A glutamate on one of the target's helices sits at the heart of this site, where the starting nanobody's CDR2 loop meets it with backbone hydrogen bonds. The target is a DUF465 domain-containing protein from Myxococcia.

Target sequence: MQPAMVSQDEQFELLERLAVEHSALERRLTELDSYHSLTAQEELERAQVKKLKLQKKDHIEGLSRITGIA

Starting nanobody: QVQLVESVGGLVQPGDSLRLSCAASGPTYRIRAMAWFRQVPGKEREFVSHIGKAGVTNYADSVEGRFTISRDSAKRTVYLQMNTLAPEDTAAYYCAAHLRFTIKIEDPNYYDSWGQGTLVTVSS

Computed backbone of the complex, before any changes:
Amino acid sequence: MQPAMVSQDEQFELLERLAVEHSALERRLTELDSYHSLTAQEELERAQVKKLKLQKKDHIEGLSRITGIA
Amino acid sequence: QVQLVESVGGLVQPGDSLRLSCAASGPTYRIRAMAWFRQVPGKEREFVSHIGKAGVTNYADSVEGRFTISRDSAKRTVYLQMNTLAPEDTAAYYCAAHLRFTIKIEDPNYYDSWGQGTLVTVSS
């Protein structure tokens, strides 16, 4: 019986890409949080960055359970 | 235990290039990722670049486009090619390794093994 369409090596690569994407979002959030005040557009960006960061973290946690990576 | 040894750094002029290497020894099969950090005296270590076991790379914004991380086919040596060097790149450069997966790939506190560091000086 063939496994699903994504190999374990591909799952590890996806995990690494999600971690990199999460890290980039964390850097941007840190930069925005360092400003004395934000423009309206920066406030919207901060909200979106927080949402995307959580989505990446949830995806990483889900994938980690499937791959067995702690 | 995993040991990491950086190549000798150097003194260069602005605009020059320099390539650092980091050789890993010991139970290297345990390495999940390798990274470069740098530190100016009196400041915290700053993330520079990261390469995971699957080959996915990450760069600090300040070096992206100028620095390239790579590794040899045996995955025991990583390299940092540093192009278009500027005085702001002057620092001690450290090689580091994760032995377990973490999403904290830019946080020095999450790295298990460290080299002793090598000085890169870009004259001003």
């Amino acid at each position: 019986m063939q496994p699903a369409m994504v190999s374990q090596d591909e799952q590890f690569e996806l995990l690494e890409r999600l971690a990199v994407e999460h890290s980039a979002l964390e850097r941007r959030l840190t930069e925005l949080d360092s400003y004395h005040s934000l423009t309206a557009q920066e406030e919207l960006e901060r909200a979106q960055v927080k949402k995307l960061k959580l989505q990446k973290k949830d995806h990483i946690e889900g994938l980690s359970r499937i791959t067995g990576i702690a | 235990q995993v040991q990491l040894v950086e190549s000798v750094g150097g003194l260069v002029q602005p605009g020059d290039s320099l390539r650092l290497s980091c050789a890993a020894s010991g139970p290297t099969y345990r390495i999940r990722a390798m990274a470069w950090f740098r530190q100016v005296p009196g400041k915290e270590r700053e993330f520079v670049s990261h390469i995971g076991k699957a080959g996915v790379t990450n760069y600090a914004d300040s070096v992206e486009g100028r620095f390239t991380i790579s590794r040899d086919s045996a995955k025991r040596t990583v390299y940092l090619q540093m192009n278009t060097l500027a005085p702001e790149d002057t620092a001690a450069y450290y090689c580091a390794a994760h032995l377990r997966f973490t999403i904290k790939i830019e946080d020095p506190n999450y790295y298990d093994s460290w080299g002793q560091g090598t000085l890169v000086t870009v004259s001003s």

Numbering runs sequentially along each chain, not by an antibody scheme. The glutamate is target E16, and CDR3 lies nearby on a partly hydrophobic surface. All structures and binding effects here are computed, not measured. Each design mutates the incumbent, the best nanobody so far, and is compared with it.

Problem. In CDR3, I103 packs against target I60, and K104 forms a salt bridge with target E26. What do I103V and K104P do?

Solution. The design is predicted to bind better and becomes the incumbent. V103 touches target A19, H22, K57 and I60, while P104 gives up the salt bridge. Binder N58 gains hydrogen bonds to target S23 and R27. A smaller side chain beside a rigid proline may seat the loop better, though their contributions cannot be separated.

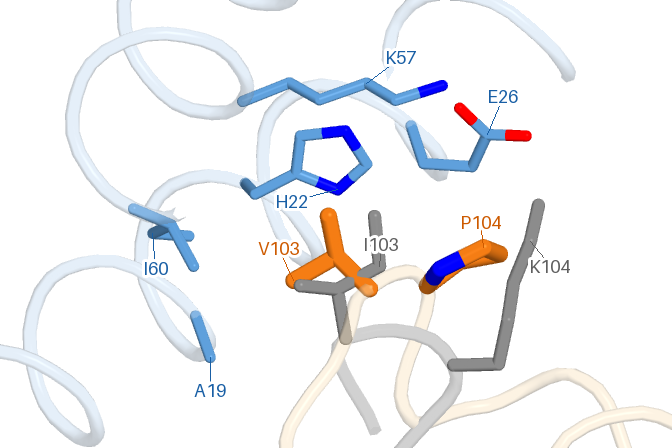
I103V and K104P near target A19, H22, E26, K57 and I60, with old side chains gray, new ones orange and target residues blue. Throughout, dashed lines are the polar contacts of just the one model drawn; the discussion ignores those that don't recur across predictions.

Problem. Binder A54 rests on target F12 and E13, with a backbone hydrogen bond to E16. Binder F101 packs on target L15, E16 and A19 and bonds to A70, backbone to backbone. How do A54Y and F101Y fare?

Solution. The pair is predicted to be strongly deleterious and is dropped. Y54 reaches target D9, but Y101 shifts to F12 and I69, losing the A70 bond. Bulk at 54 may displace the neighboring loop, though neither mutation is tested alone.

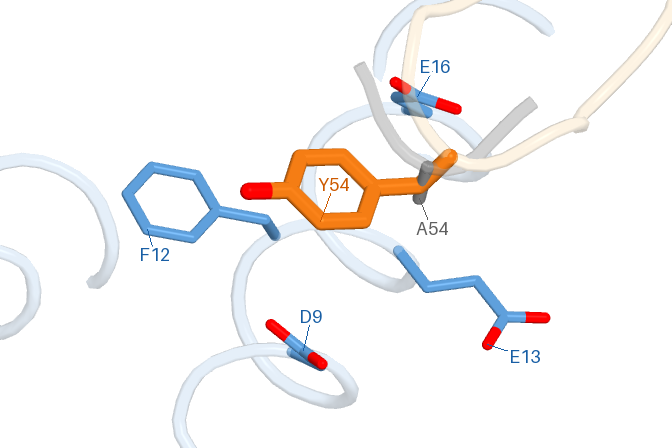
A54Y beside target D9, F12, E13 and E16.

Problem. In CDR2, G52 grazes target E16, and the backbone of Y59 hydrogen-bonds to target R27. What follows from G52S and Y59F?

Solution. This design is predicted to bind much worse, so the incumbent stays. No reliable pose emerges to explain why. Position 52 may lack room for a side chain, but the lost tyrosine hydroxyl could also matter.

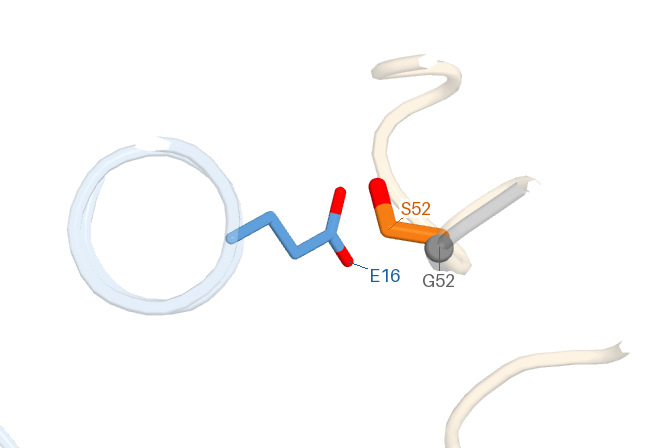
G52S near target E16, with the variant laid onto the earlier design's pose.

Problem. Binder F101 lies against target L15, E16 and A19. Binder E106 hydrogen-bonds to target S23 and forms a salt bridge with R27. What about F101P with E106S?

Solution. The mutations are predicted to be highly deleterious and are discarded. The model cannot place the binder with confidence. Proline lacks both an aromatic ring and a backbone NH, and serine cannot form a salt bridge, so either could be responsible.

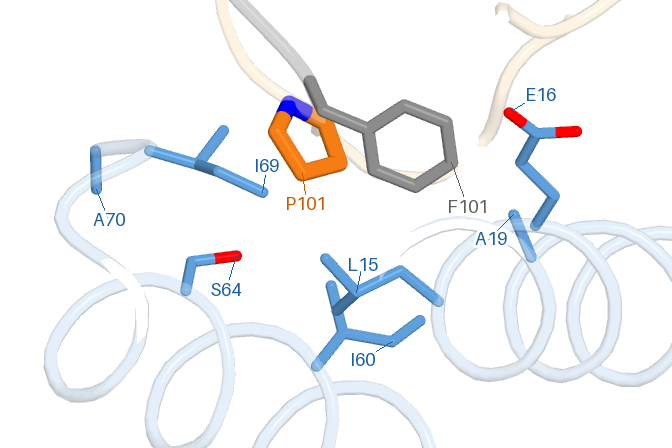
F101P among target L15, E16, A19, I60, S64, I69 and A70.

Problem. R32 in CDR1 packs on target F12, and binder G52 only brushes E16. How does R32Y with G52A compare?

Solution. It is predicted to bind worse and is set aside. Both new residues touch target E16, and Y32 hydrogen-bonds to it. However, binder V56 loses its backbone bond to E16, and N58 its bonds to target S23 and R27. Crowding around the glutamate may push CDR2 out of place.

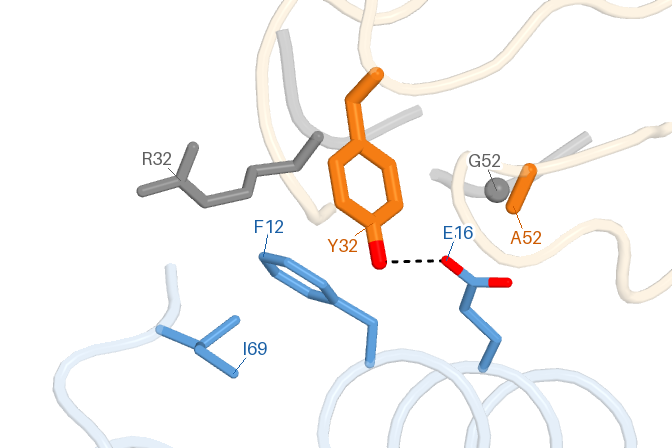
R32Y and G52A with target F12, E16 and I69.

Problem. Binder A54 touches target F12, E13 and E16, while V103 contacts target A19, H22, K57 and I60. What is the effect of A54T and V103A?

Solution. The design is predicted to bind far worse and is not kept. T54 adds a hydrogen bond to target E16, but binder V56 loses its own. A103 reaches only target H22, so alanine is probably too small to fill valine's place.

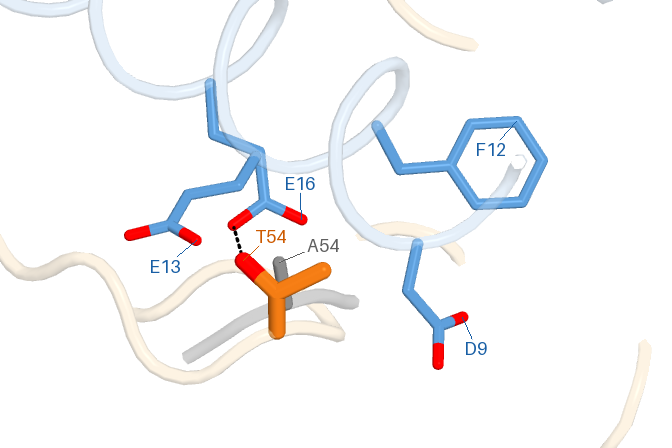
A54T next to target D9, F12, E13 and E16.

Problem. Binder G52 lies at the edge of target E16. Binder V56 packs on target E13, E16 and R17, with a backbone bond to E16. What happens with G52W and V56I?

Solution. The incumbent stands, as this pair is predicted to be severely deleterious. There is no dependable pose. Tryptophan plausibly cannot fit at 52, consistent with the serine and alanine designs, though each includes another mutation.

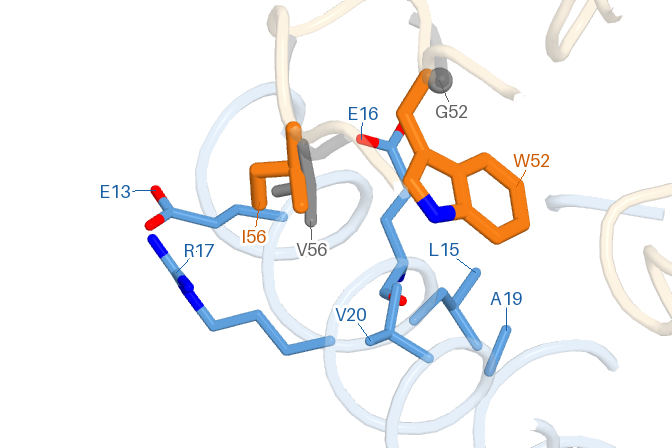
V56I and G52W near target E13, L15, E16, R17, A19 and V20, with the variant laid onto the earlier design's pose.

Problem. Binder T57 skims target V20, and V103 sits against target A19, H22, K57 and I60. How do T57I and V103P perform?

Solution. Together they are predicted to bind worse and are left behind. Binder I57 still hardly meets V20, and P103 retains only target I60. Binder Y59 also loses its backbone bond to target R27. Reduced packing at 103 is a likely cost.

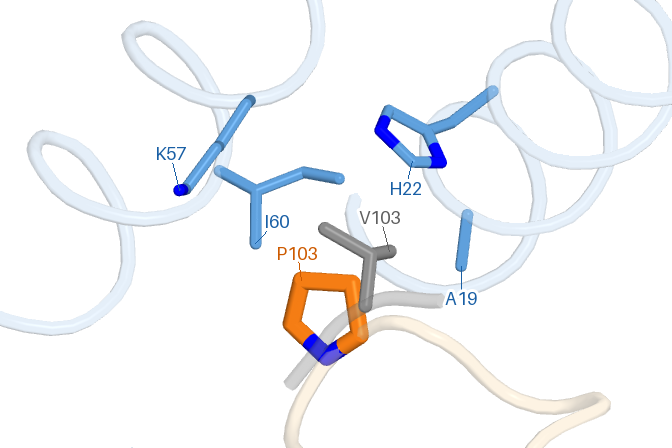
V103P with target A19, H22, K57 and I60.

Problem. Binder L99 makes slight contact with target A70, and E106 engages target S23 and R27. What comes of L99Y and E106R?

Solution. The design is predicted to bind much worse and is rejected. Its pose is too uncertain to read. Arginine at 106 would face the like-charged target R27, and, as with serine, the salt bridge would vanish. The role of Y99 is unknown.

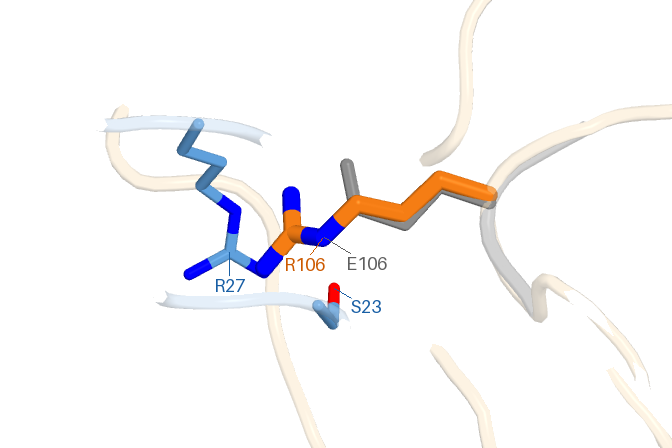
E106R near target S23 and R27, with the variant laid onto the earlier design's pose.

Problem. A33 in CDR1 has no steady contact with the target. Binder F101 packs on target L15, E16 and A19 and shares a backbone bond with A70. What do A33W and F101Y do?

Solution. They are predicted to be beneficial, and both enter the incumbent. W33 packs on target E16. Y101 hydrogen-bonds to E16, keeps the A70 bond and packs on target F12, L15, E16, I69 and A70. Binder R32 gains a bond to the A70 backbone, although hydrogen bonds to target S23 are lost. Tyrosine seems suited to a greasy patch bordered by an acid, but its earlier showing with A54Y suggests that its neighbors matter.

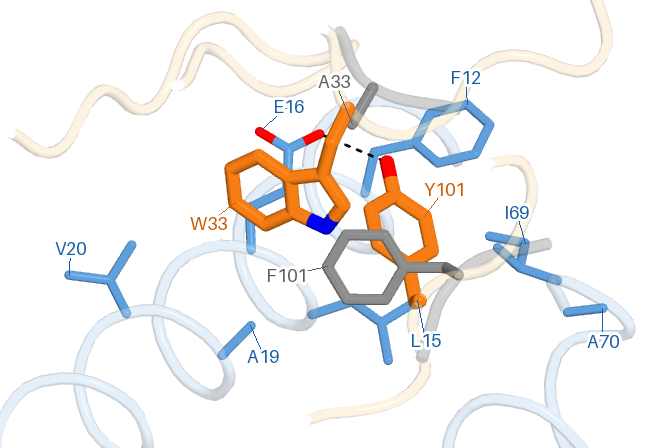
F101Y and A33W among target F12, L15, E16, A19, V20, I69 and A70.

Problem. Binder K53 packs on target F12, with a backbone bond to E16. Binder V103 touches target A19, H22, K57 and I60. How do K53E and V103N fare?

Solution. This design is predicted to bind far worse and is dropped. E53 keeps the backbone bond but leaves F12, and N103 contacts only H22, now with a hydrogen bond. Binder Y59 and D61 lose their links to target R27. An acid probably suits the region around target E13 and E16 poorly, and a polar amide seems a poor substitute for valine.

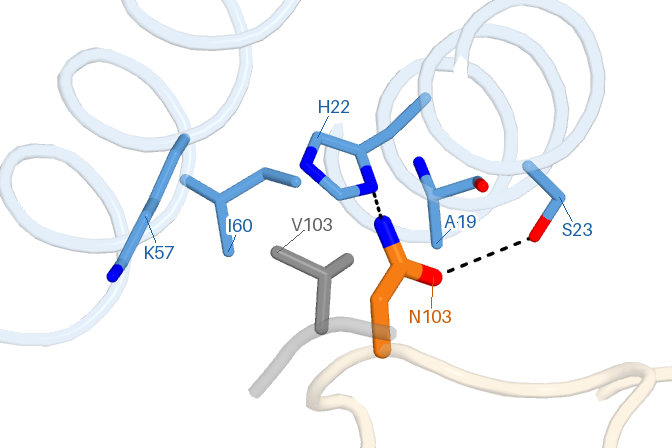
V103N beside target A19, H22, S23, K57 and I60.

Problem. Binder Y101 spans target F12, L15, E16, I69 and A70, and I105 packs on target A19 and V20. What is the result of Y101N and I105E?

Solution. The pair is predicted to be strongly deleterious, leaving the incumbent unchanged. N101 touches only A70, and E105 merely grazes target H22, S23 and E26. Both mutations remove hydrophobic packing, which likely explains the loss.

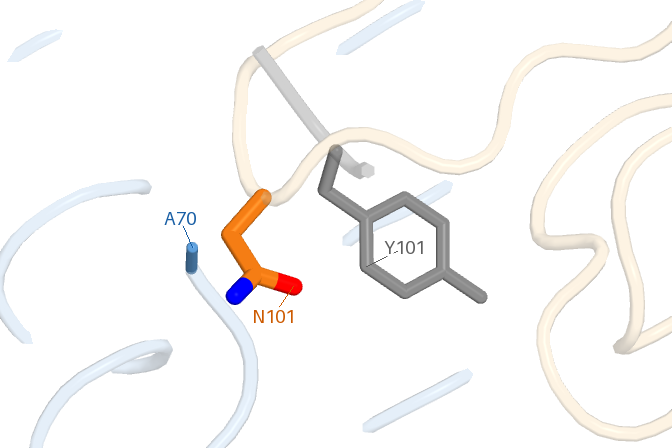
Y101N near target A70, with the old binder laid onto the new pose.

Problem. Binder A54 packs on target F12 and E13 and bonds to E16 through its backbone. H98 in CDR3 has no lasting target contact. What about A54G with H98K?

Solution. The design is predicted to bind better and takes over as incumbent. G54 keeps only the backbone bond, and K98 makes no steady contact either. Binder I105 regains target S23, while V103 loses I60. The contacts do not explain the gain. Glycine may ease the turn around E16, or lysine may complement nearby acidic residues.

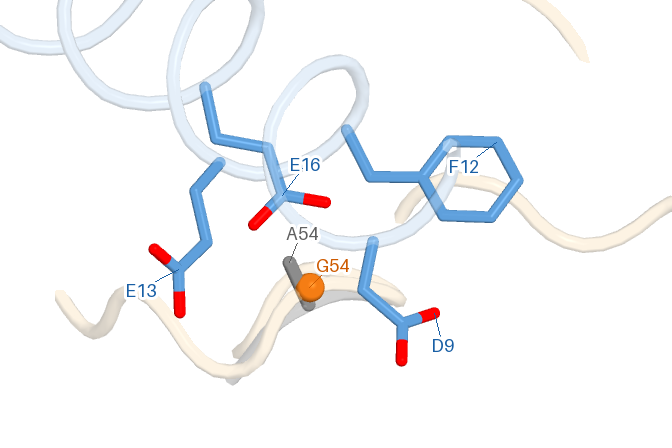
A54G with target D9, F12, E13 and E16.

Problem. Binder K53 contacts target F12 and E16, and V103 packs on target A19, H22 and K57. What follows from K53W and V103E?

Solution. The mutations are predicted to be highly deleterious and are not adopted. W53 keeps the E16 backbone bond but misses F12, and E103 only brushes target H22, S23 and E26. Binder Y59 and D61 release target R27. A charge at 103 seems ill suited to the place valine occupies, though W53 may share the blame.

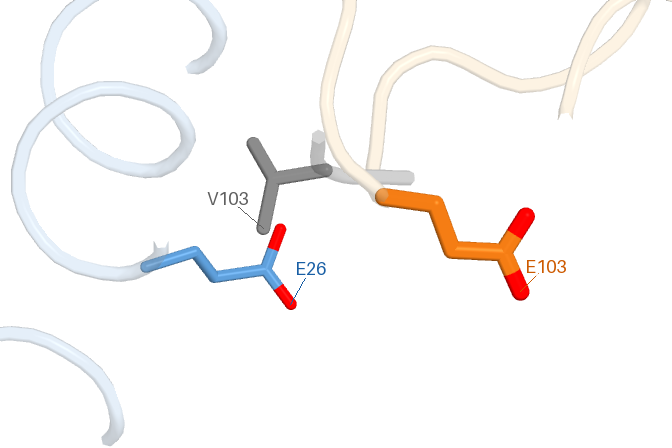
V103E near target E26, with the old binder laid onto the new pose.

Problem. Binder W33 packs on target E16, while Y101 hydrogen-bonds to E16 and A70 and covers the patch around them. What do the reversions W33A and Y101F do?

Solution. The design is predicted to bind much worse, so W33 and Y101 remain. A33 has no steady contact. F101 packs on target L15, E16 and A19 without either hydrogen bond. This supports the value of the pair without dividing the credit.

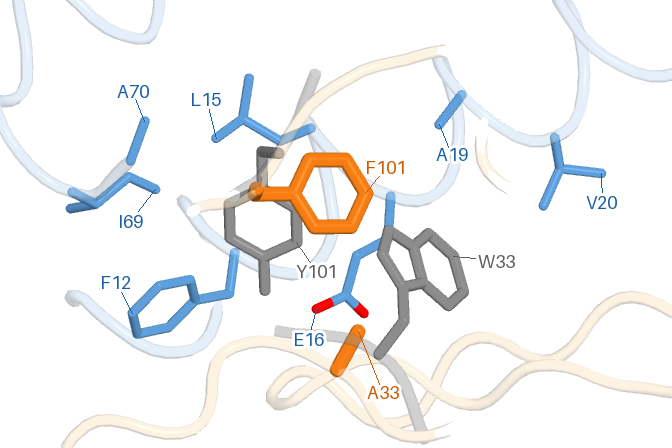
Y101F and W33A among target F12, L15, E16, A19, V20, I69 and A70.

Problem. Binder Y101 packs on target F12, L15, E16, I69 and A70, and P104 lightly touches target E26. How do Y101R and P104L compare?

Solution. They are predicted to bind far worse and are discarded. R101 scarcely reaches A70, and L104 has no stable contact. Binder K75 gains a salt bridge to target D9, but D61 loses its bridge to R27. Losing the aromatic ring, and perhaps proline's rigidity, likely unseats CDR3.

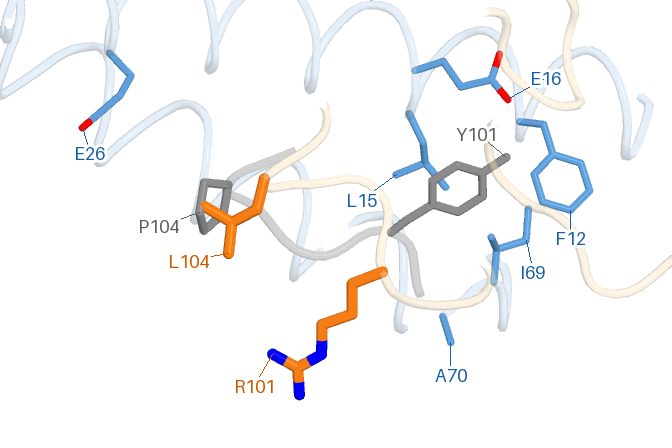
Y101R and P104L with target F12, L15, E16, E26, I69 and A70.

The best design overall carries A33W, A54G, H98K, F101Y, I103V and K104P. It is predicted to bind far better than the starting nanobody, with a confidently modelled interface.

Final nanobody: QVQLVESVGGLVQPGDSLRLSCAASGPTYRIRWMAWFRQVPGKEREFVSHIGKGGVTNYADSVEGRFTISRDSAKRTVYLQMNTLAPEDTAAYYCAAKLRYTVPIEDPNYYDSWGQGTLVTVSS

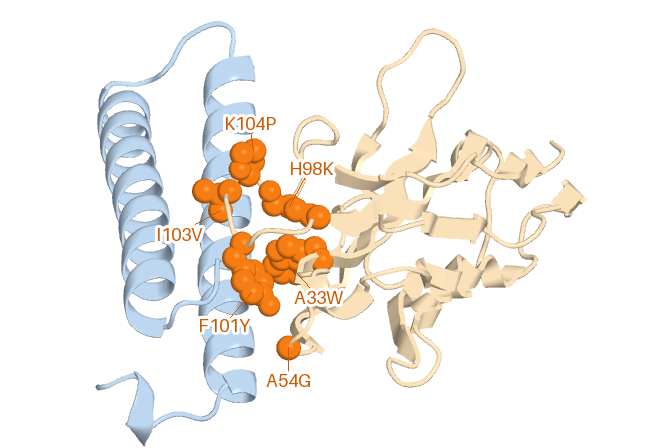
The whole final complex, with the target pale blue, the binder pale orange and side chains that differ from the start as orange spheres.

The predictions favor a binder that surrounds target E16, using backbone hydrogen bonds from positions 53 to 56, glycines at 52 and 54, and tryptophan at 33 paired with tyrosine at 101. That tyrosine also covers target F12, L15, I69 and A70. Further along, they favor valine at 103 against target A19, H22 and K57, proline beside it, and hydrophobic isoleucine at 105 over target A19 and V20. Acidic residues at binder 61 and 106 meet target R27.

The changes to avoid are added bulk at 52 or 54, replacing K53 with glutamate or tryptophan, non-aromatic residues at 101, polar or undersized residues at 103, an acid at 105 and losing the acid at 106. Because the mutations come in pairs, each of these preferences is an inference.